# Editing a minibinder against a ParE-like toxin

The target is a bacterial protein containing a ParE-like toxin domain, and the binder is a helical miniprotein of 91 residues. All structures and binding effects here come from computation, not measurement, and may be mistaken.

Target sequence: MTSDTTREFRRRLAALSPDVRAYARRAYARWMRDPWHPSLQFKTIHQTLPIYSVRIGLHWRAIGVKRDDMIVWFWIGSHKHYDQKVEQLRRTQ

Starting binder: MMLTAKEIKSMSLEELMKIVAELLENGGEPEEYVHILAFFNDKELDEFMEYYKKRNGLTDEEIEKKSKELDKNYIKVMGNDEIVEKLYDEQ

Co-folded model of the target and the binder:
Amino acid sequence: MTSDTTREFRRRLAALSPDVRAYARRAYARWMRDPWHPSLQFKTIHQTLPIYSVRIGLHWRAIGVKRDDMIVWFWIGSHKHYDQKVEQLRRTQ
Amino acid sequence: MMLTAKEIKSMSLEELMKIVAELLENGGEPEEYVHILAFFNDKELDEFMEYYKKRNGLTDEEIEKKSKELDKNYIKVMGNDEIVEKLYDEQ
């Protein structure tokens, strides 16, 4: 499984602290080796669309959409905003 | 004391929250509690933060500061592949 990122994802990532960015890079490397590693909590978060989340820190989550065998990461943020974002995505079906 | 993945899976959320809280209160090393937090889903993590806030009589500002501290320690521990592999290889 491969991945890509949107401009919005990269903008959000660049606004995070250097420590969180470094960990995101390590979590991505771990995801590339084994996307189902338990520490990543990689899972679907939408009832019908192929939208996934991954944990990249205690309080940080990323959201992507699967297209064929590729995940396009389009959102990253704190878990406080994540719950609201997940609800928003579920309503737009 | 460092719980294994097998031990964590066998324990209740209430037991795990108490262990993490006591480690934090008594100056425990991040390696002792971060992997427990890694097993918490979003709801369990939120429940822990409220539990810890109430247990210690913390303000909103104080719990937010603690939350940032935990995130720094989480990143330090879970960013070490050797530690992570050891934590999850005991299945």
């Amino acid at each position: 499984m491969t991945s890509d990122t949107t401009r919005e994802f990269r903008r959000r990532l660049a606004a995070l602290s250097p420590d969180v960015r470094a960990y995101a890079r390590r979590a991505y490397a771990r995801w590339m080796r084994d996307p189902w590693h338990p520490s990543l909590q990689f899972k679907t978060i939408h009832q019908t669309l192929p939208i996934y989340s991954v944990r990249i820190g205690l309080h940080w989550r990323a959201i992507g959409v699967k297209r064929d065998d590729m995940i396009v990461w389009f959102w990253i943020g704190s878990h406080k905003h994540y719950d609201q974002k997940v609800e928003q995505l579920r309503r737009t079906q | 004391m460092m719980l294994t993945a097998k031990e964590i899976k066998s324990m209740s959320l209430e037991e795990l929250m108490k262990i993490v809280a006591e480690l934090l209160e008594n100056g425990g090393e991040p390696e002792e509690y971060v992997h427990i937090l890694a097993f918490f889903n979003d709801k369990e993590l939120d429940e822990f933060m409220e539990y810890y806030k109430k247990r210690n009589g913390l303000t909103d500002e104080e719990i937010e500061k603690k939350s940032k501290e935990l995130d720094k320690n989480y990143i330090k521990v879970m960013g070490n592949d050797e530690i992570v592999e050891k934590l999850y290889d005991e299945q």

The site includes a target loop formed by Gly57, Leu58 and His59, the nearby strand residues Arg55 and Arg61, a helical face bearing Tyr23, Arg26 and Arg30, and patches around Pro38 and His79. The binder meets it with helices 3 to 6. Each mutant is made from, and compared with, the template, meaning the best design so far.

## L37I, F39K and E64D

Together, L37I, F39K and E64D are predicted to be harmful. In the template, Leu37 rests against the target's Leu58, Phe39 grazes its Gln41, and Glu64 forms a salt bridge with its Lys80. A shorter acid might fall short of that lysine, but the mutant cannot be placed reliably on the target, so the cause stays open.

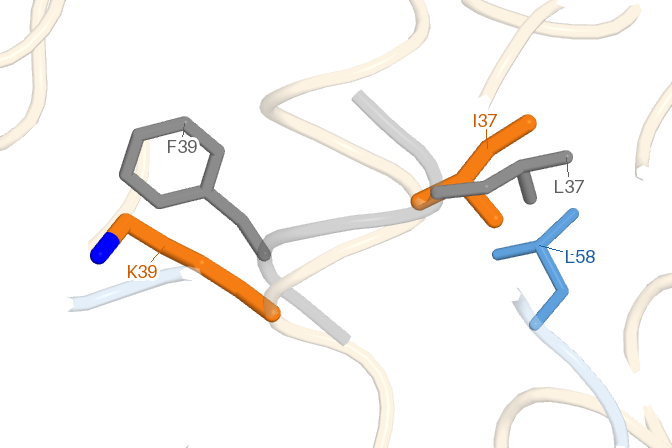
L37I and F39K are shown with the target's Leu58, with old side chains gray, new ones orange and target residues blue. These views use one predicted model apiece and draw its polar contacts as dashes; the discussion ignores those that don't recur across predictions.

## D71E

D71E is predicted to be strongly beneficial. Asp71, in binder helix 5, lies against the target's Leu58 and His59 and hydrogen bonds to their backbone and to Trp60. Glutamate lacks the Trp60 bond in this model, but keeps the backbone bonds and also packs against Gly57. One turn away, binder Tyr74 gains contact with the target's Tyr23 and Arg55, including a hydrogen bond to the arginine.

The extra methylene probably lets the carboxylate reach the loop's backbone NH groups while the helix settles more comfortably. This mutant becomes the template.

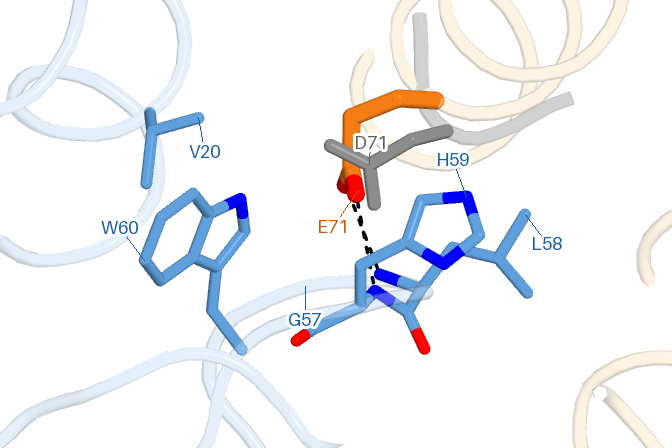
D71E is shown with the target's Val20, Gly57, Leu58, His59 and Trp60.

## A38S, S67K and Y88F

The combination of A38S, S67K and Y88F is predicted to be highly deleterious. Binder position 38 keeps its backbone bonds to the target's Gln41 and Arg55, and Phe88 covers the target's His37, Pro38 and Ser39 as tyrosine did. Lys67 merely leans on the target's His59, where serine made a hydrogen bond. Binder Leu45 also parts from the target's His79, and binder Tyr74 stops packing against Tyr23 and Arg55. A long lysine may crowd the interface, though no edit is tested alone.

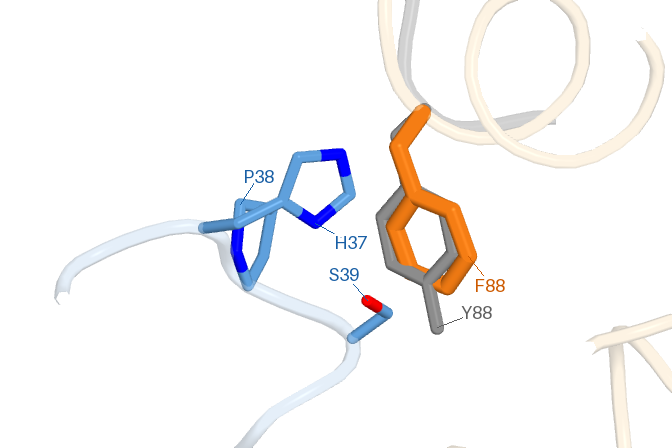
Y88F is shown with the target's His37, Pro38 and Ser39.

## D42Y, G79N and Y88Q

A mutant carrying D42Y, G79N and Y88Q is predicted to be very harmful to binding, and it yields no trustworthy model of the complex. Tyrosine cannot reproduce the salt bridge from binder Asp42 to the target's Arg61. Asparagine adds bulk where binder Gly79 skims the target's Arg26 and Arg30, and glutamine removes the ring lying over its Pro38. Any of these could contribute.

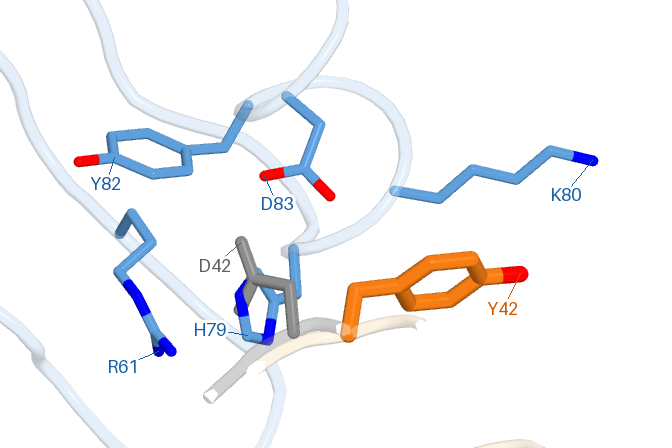
D42Y is shown with the target's Arg61, His79, Lys80, Tyr82 and Asp83.

## H35K, S67F and M78F

H35K, S67F and M78F are predicted to be deleterious as a group. Binder position 35 stays clear of the target. Phe67 trades serine's hydrogen bond to the target's His59 for packing against His59 and His79, while Phe78 keeps methionine's contacts with Tyr23, Ser39 and Arg30. Binder Phe40 loses its backbone bond to the target's Arg55, which suggests that the added rings may shift the fit.

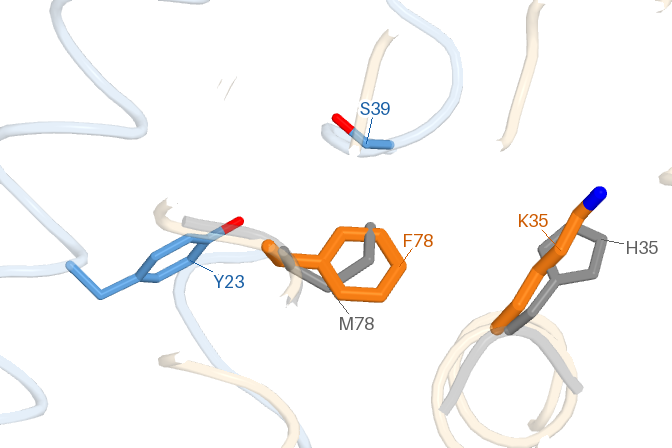
M78F and H35K are shown with the target's Tyr23 and Ser39.

## E71Y

On its own, E71Y is predicted to be severely harmful. The template's Glu71 hydrogen bonds to the backbone of the target's Leu58 and His59, whereas the mutant's placement is uncertain. A bulky, neutral ring is presumably a poor substitute for a slender carboxylate at that loop.

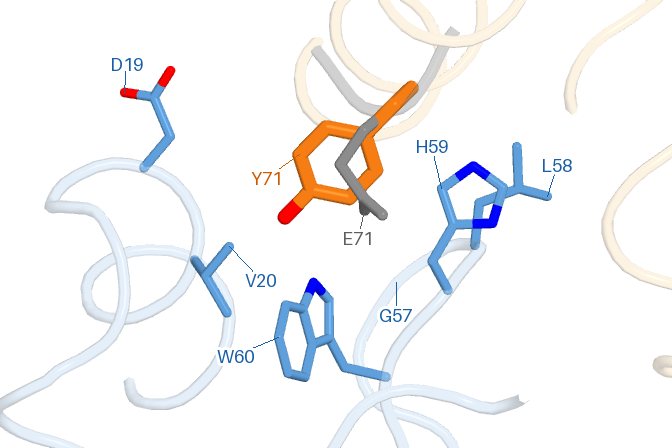
E71Y is shown with the target's Asp19, Val20 and Gly57 through Trp60.

## E71S, I75N and G79E

The prediction for E71S, I75N and G79E is strongly deleterious. Ser71 only brushes the target loop and makes none of glutamate's backbone bonds. Binder Ile75 covered the target's Asp19, Val20 and Tyr23, but asparagine retains only Tyr23. Binder Tyr74 and Met78 both lose that tyrosine, and Phe40 loses its bond to the target's Arg55. New contacts, from binder Glu79 to Arg26 and binder Val84 to His37, apparently cannot offset helix 5's looser hold.

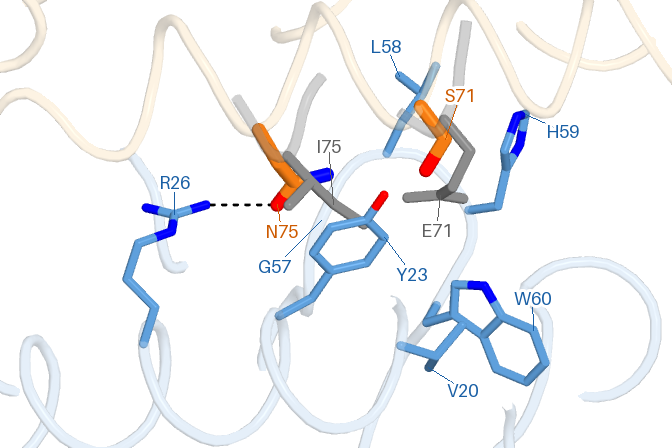
E71S and I75N are shown with the target's Val20, Tyr23, Arg26 and Gly57 through Trp60.

## L45F, L70I and Y74V

L45F, L70I and Y74V make a set predicted to be very harmful, with no dependable bound arrangement. In the template, Leu45, Tyr74 and, marginally, Leu70 surround the target's Leu58. Valine has neither tyrosine's reach nor its hydroxyl for bonding to the target's Arg55, and phenylalanine may overfill leucine's space. Disruption of this cluster is a plausible cause.

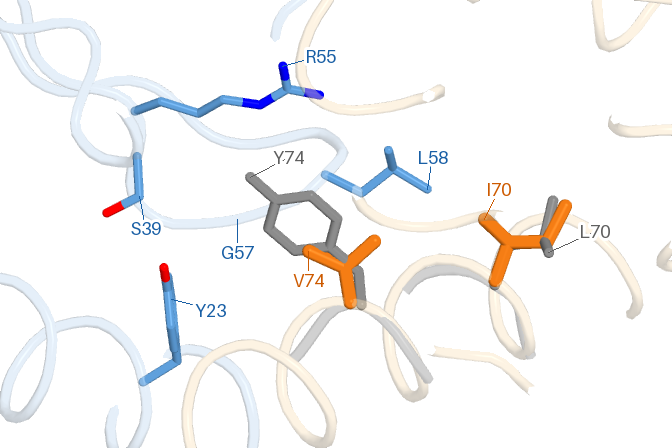
Y74V and L70I, laid onto the template's pose, are shown with the target's Tyr23, Ser39, Arg55, Gly57 and Leu58.

## L37F, L45M and M78Y

Combining L37F, L45M and M78Y is predicted to be highly deleterious. The template's Leu37 lightly touches the target's Arg55 and Leu58, its Leu45 fits against Leu58, His59 and His79, and its Met78 against Tyr23 and Ser39. The replacements are largely hydrophobic too, so shape may be the problem, but the modelled complex is too uncertain to tell.

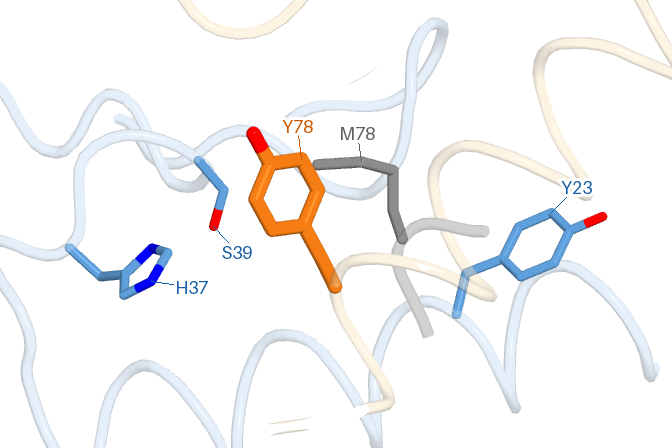
M78Y is shown with the target's Tyr23, His37 and Ser39.

## Y88H

The single edit Y88H is predicted to be harmful. Tyr88, in binder helix 6, spans the target's His37, Pro38 and Ser39, while histidine reaches only Pro38. Binder Tyr74 also loses packing against the target's Tyr23 and Arg55. The smaller, more polar ring probably covers this patch less well.

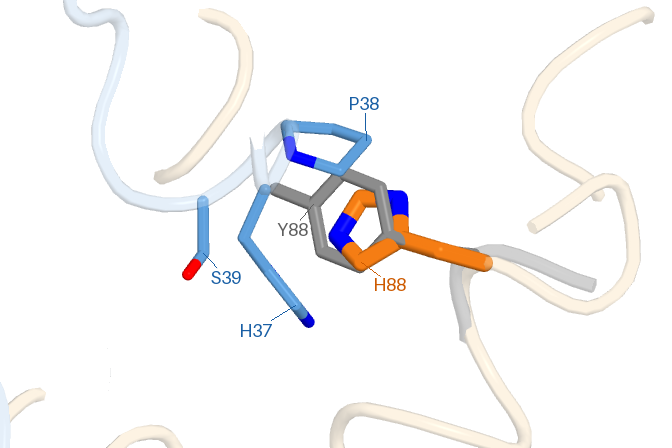
Y88H is shown with the target's His37, Pro38 and Ser39.

## H35K, N41D and D42S

Taken together, H35K, N41D and D42S are predicted to be helpful. Binder Asp42 formed a salt bridge with the target's Arg61 but also sat near its negatively charged Asp83. Serine gives up the bridge and removes the repulsion, still touching the target's His79. Binder Asp41 now just reaches Arg61, and Lys35 makes no lasting contact.

Moving the negative charge away from Asp83 may explain the gain, although the edits are not separated. It comes despite binder Tyr74 losing its packing against Tyr23 and Arg55, so that loss need not be decisive. All three edits enter the template.

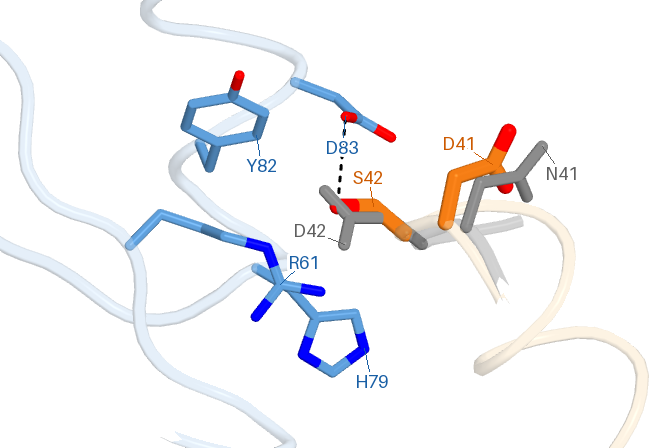
D42S and N41D are shown with the target's Arg61, His79, Tyr82 and Asp83.

## K72R

K72R is predicted to be neutral. Lysine and arginine at this binder position both only graze the target's Asp19, so swapping one positive charge for another changes little. The template keeps lysine.

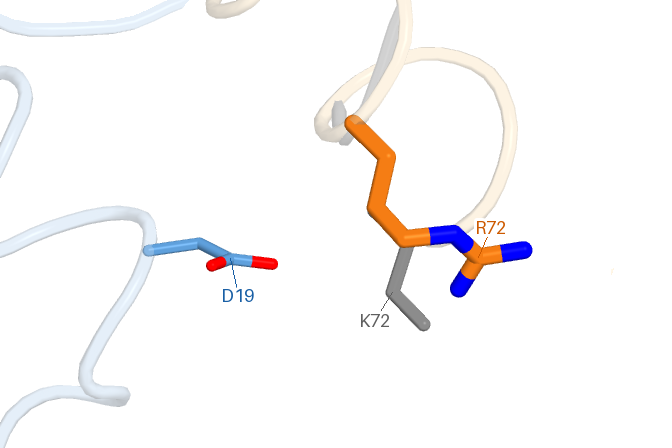
K72R is shown with the target's Asp19.

## K43Q, E71W and Y74L

With K43Q, E71W and Y74L, the predicted effect is severely deleterious, and no convincing complex emerges. Binder Lys43 had only marginal contact with the target's Asp83, but Glu71 and Tyr74 both lay against its Gly57 and Leu58. Tryptophan cannot accept glutamate's hydrogen bonds, and E71Y has already fared badly alone, so position 71 is a likely contributor.

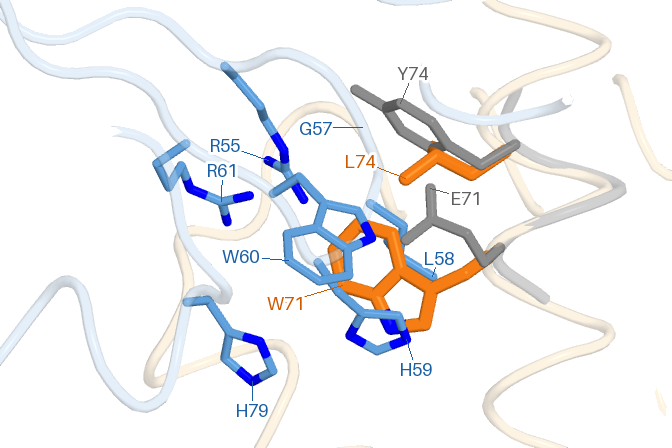
E71W and Y74L, laid onto the template's pose, are shown with the target's Arg55, Gly57 through Arg61, and His79.

## K54E, S67A and L87F

K54E, S67A and L87F are jointly predicted to be beneficial. Binder positions 54 and 87 have no consistent target contact before or after. Ala67 drops serine's side-chain hydrogen bond to the target's His59 but keeps the backbone one. Binder Ser42 exchanges packing on the target's His79 for a bond to its backbone and contact with Tyr82. Binder Phe40 gains a backbone bond to the target's Gln41, while Met78 leaves Ser39.

Alanine is small and favors helices, which may improve the seating, but the contacts do not single out an edit. All three are carried forward.

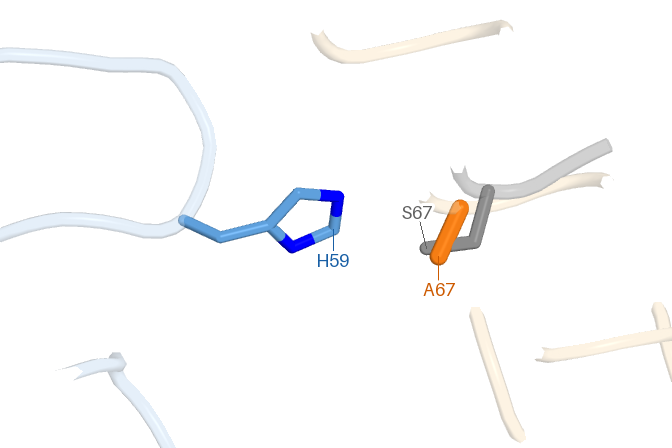
S67A is shown with the target's His59.

## E71N, M78K and D81E

The edits E71N, M78K and D81E are predicted to be very harmful in combination, leaving the binder's position unresolved. Asn71 is shorter than glutamate and uncharged. Lys78 replaces a hydrophobic contact on the target's Tyr23 with a positive charge near its Arg30. Glu81 keeps the charge that paired binder Asp81 with the target's Arg26, Arg30 and Arg33, but alters its reach. Their separate effects are unknown.

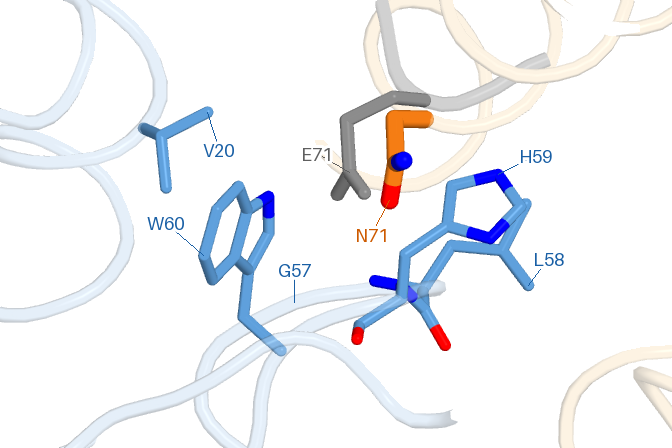
E71N, laid onto the template's pose, is shown with the target's Val20 and Gly57 through Trp60.

## M78L

M78L alone is predicted to be deleterious. Like methionine, leucine packs against the target's Tyr23 and bonds through its backbone to Arg30. Farther away, binder Phe40 loses its backbone bond to the target's Gln41. The local contacts do not explain the result, though a flexible, unbranched chain may fit best here.

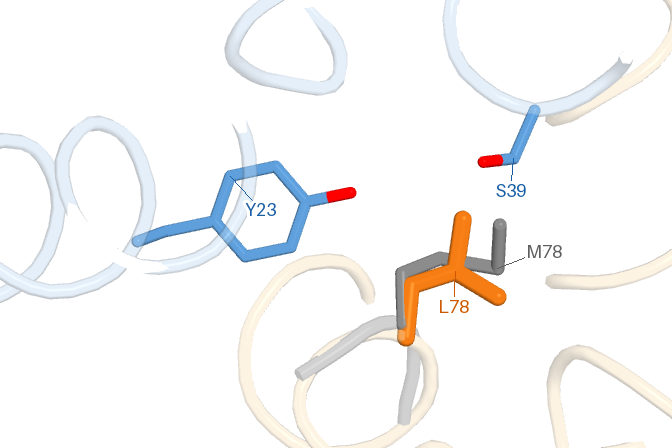
M78L is shown with the target's Tyr23 and Ser39.

## The resulting design

The best design overall carries H35K, N41D, D42S, K54E, S67A, D71E and L87F. Its interface is modelled with confidence, and it is predicted to be a large improvement on the starting binder.

Final binder: MMLTAKEIKSMSLEELMKIVAELLENGGEPEEYVKILAFFDSKELDEFMEYYKERNGLTDEEIEKKAKELEKNYIKVMGNDEIVEKFYDEQ

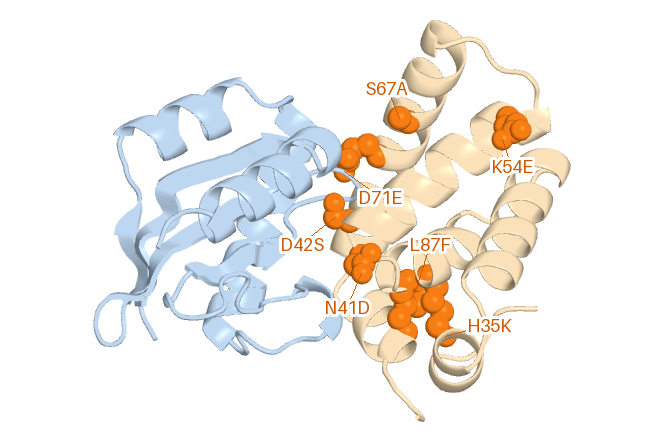
The final complex is shown with the target pale blue, the binder pale orange and side chains that differ from the start as orange spheres.

## What this target wants from a binder

The predictions most clearly favor glutamate at binder position 71, bonded to the backbone of the target's Leu58 and His59. Aspartate and tyrosine do much worse, as do mutants containing serine, asparagine or tryptophan there.

Around that anchor, the favored binder keeps Leu37, Leu45 and Tyr74 against the target's Leu58, and Ile75 and Met78 against its Tyr23. Binder Asp81 pairs with the target's Arg26, Arg30 and Arg33, Tyr88 covers the Pro38 patch, and the backbone of Ala38 and Phe40 bonds to the target's Gln41 and Arg55. Of these positions, only 78 and 88 are tested singly, with methionine preferred to leucine and tyrosine to histidine.

More tentatively, since the evidence comes from grouped edits, the predictions favor a small neutral residue at binder position 42, near the target's Asp83, and a small one at 67, beside its His59. They argue against bulky side chains at either position, and against reshaping the hydrophobic contacts around the target's Leu58 and Tyr23.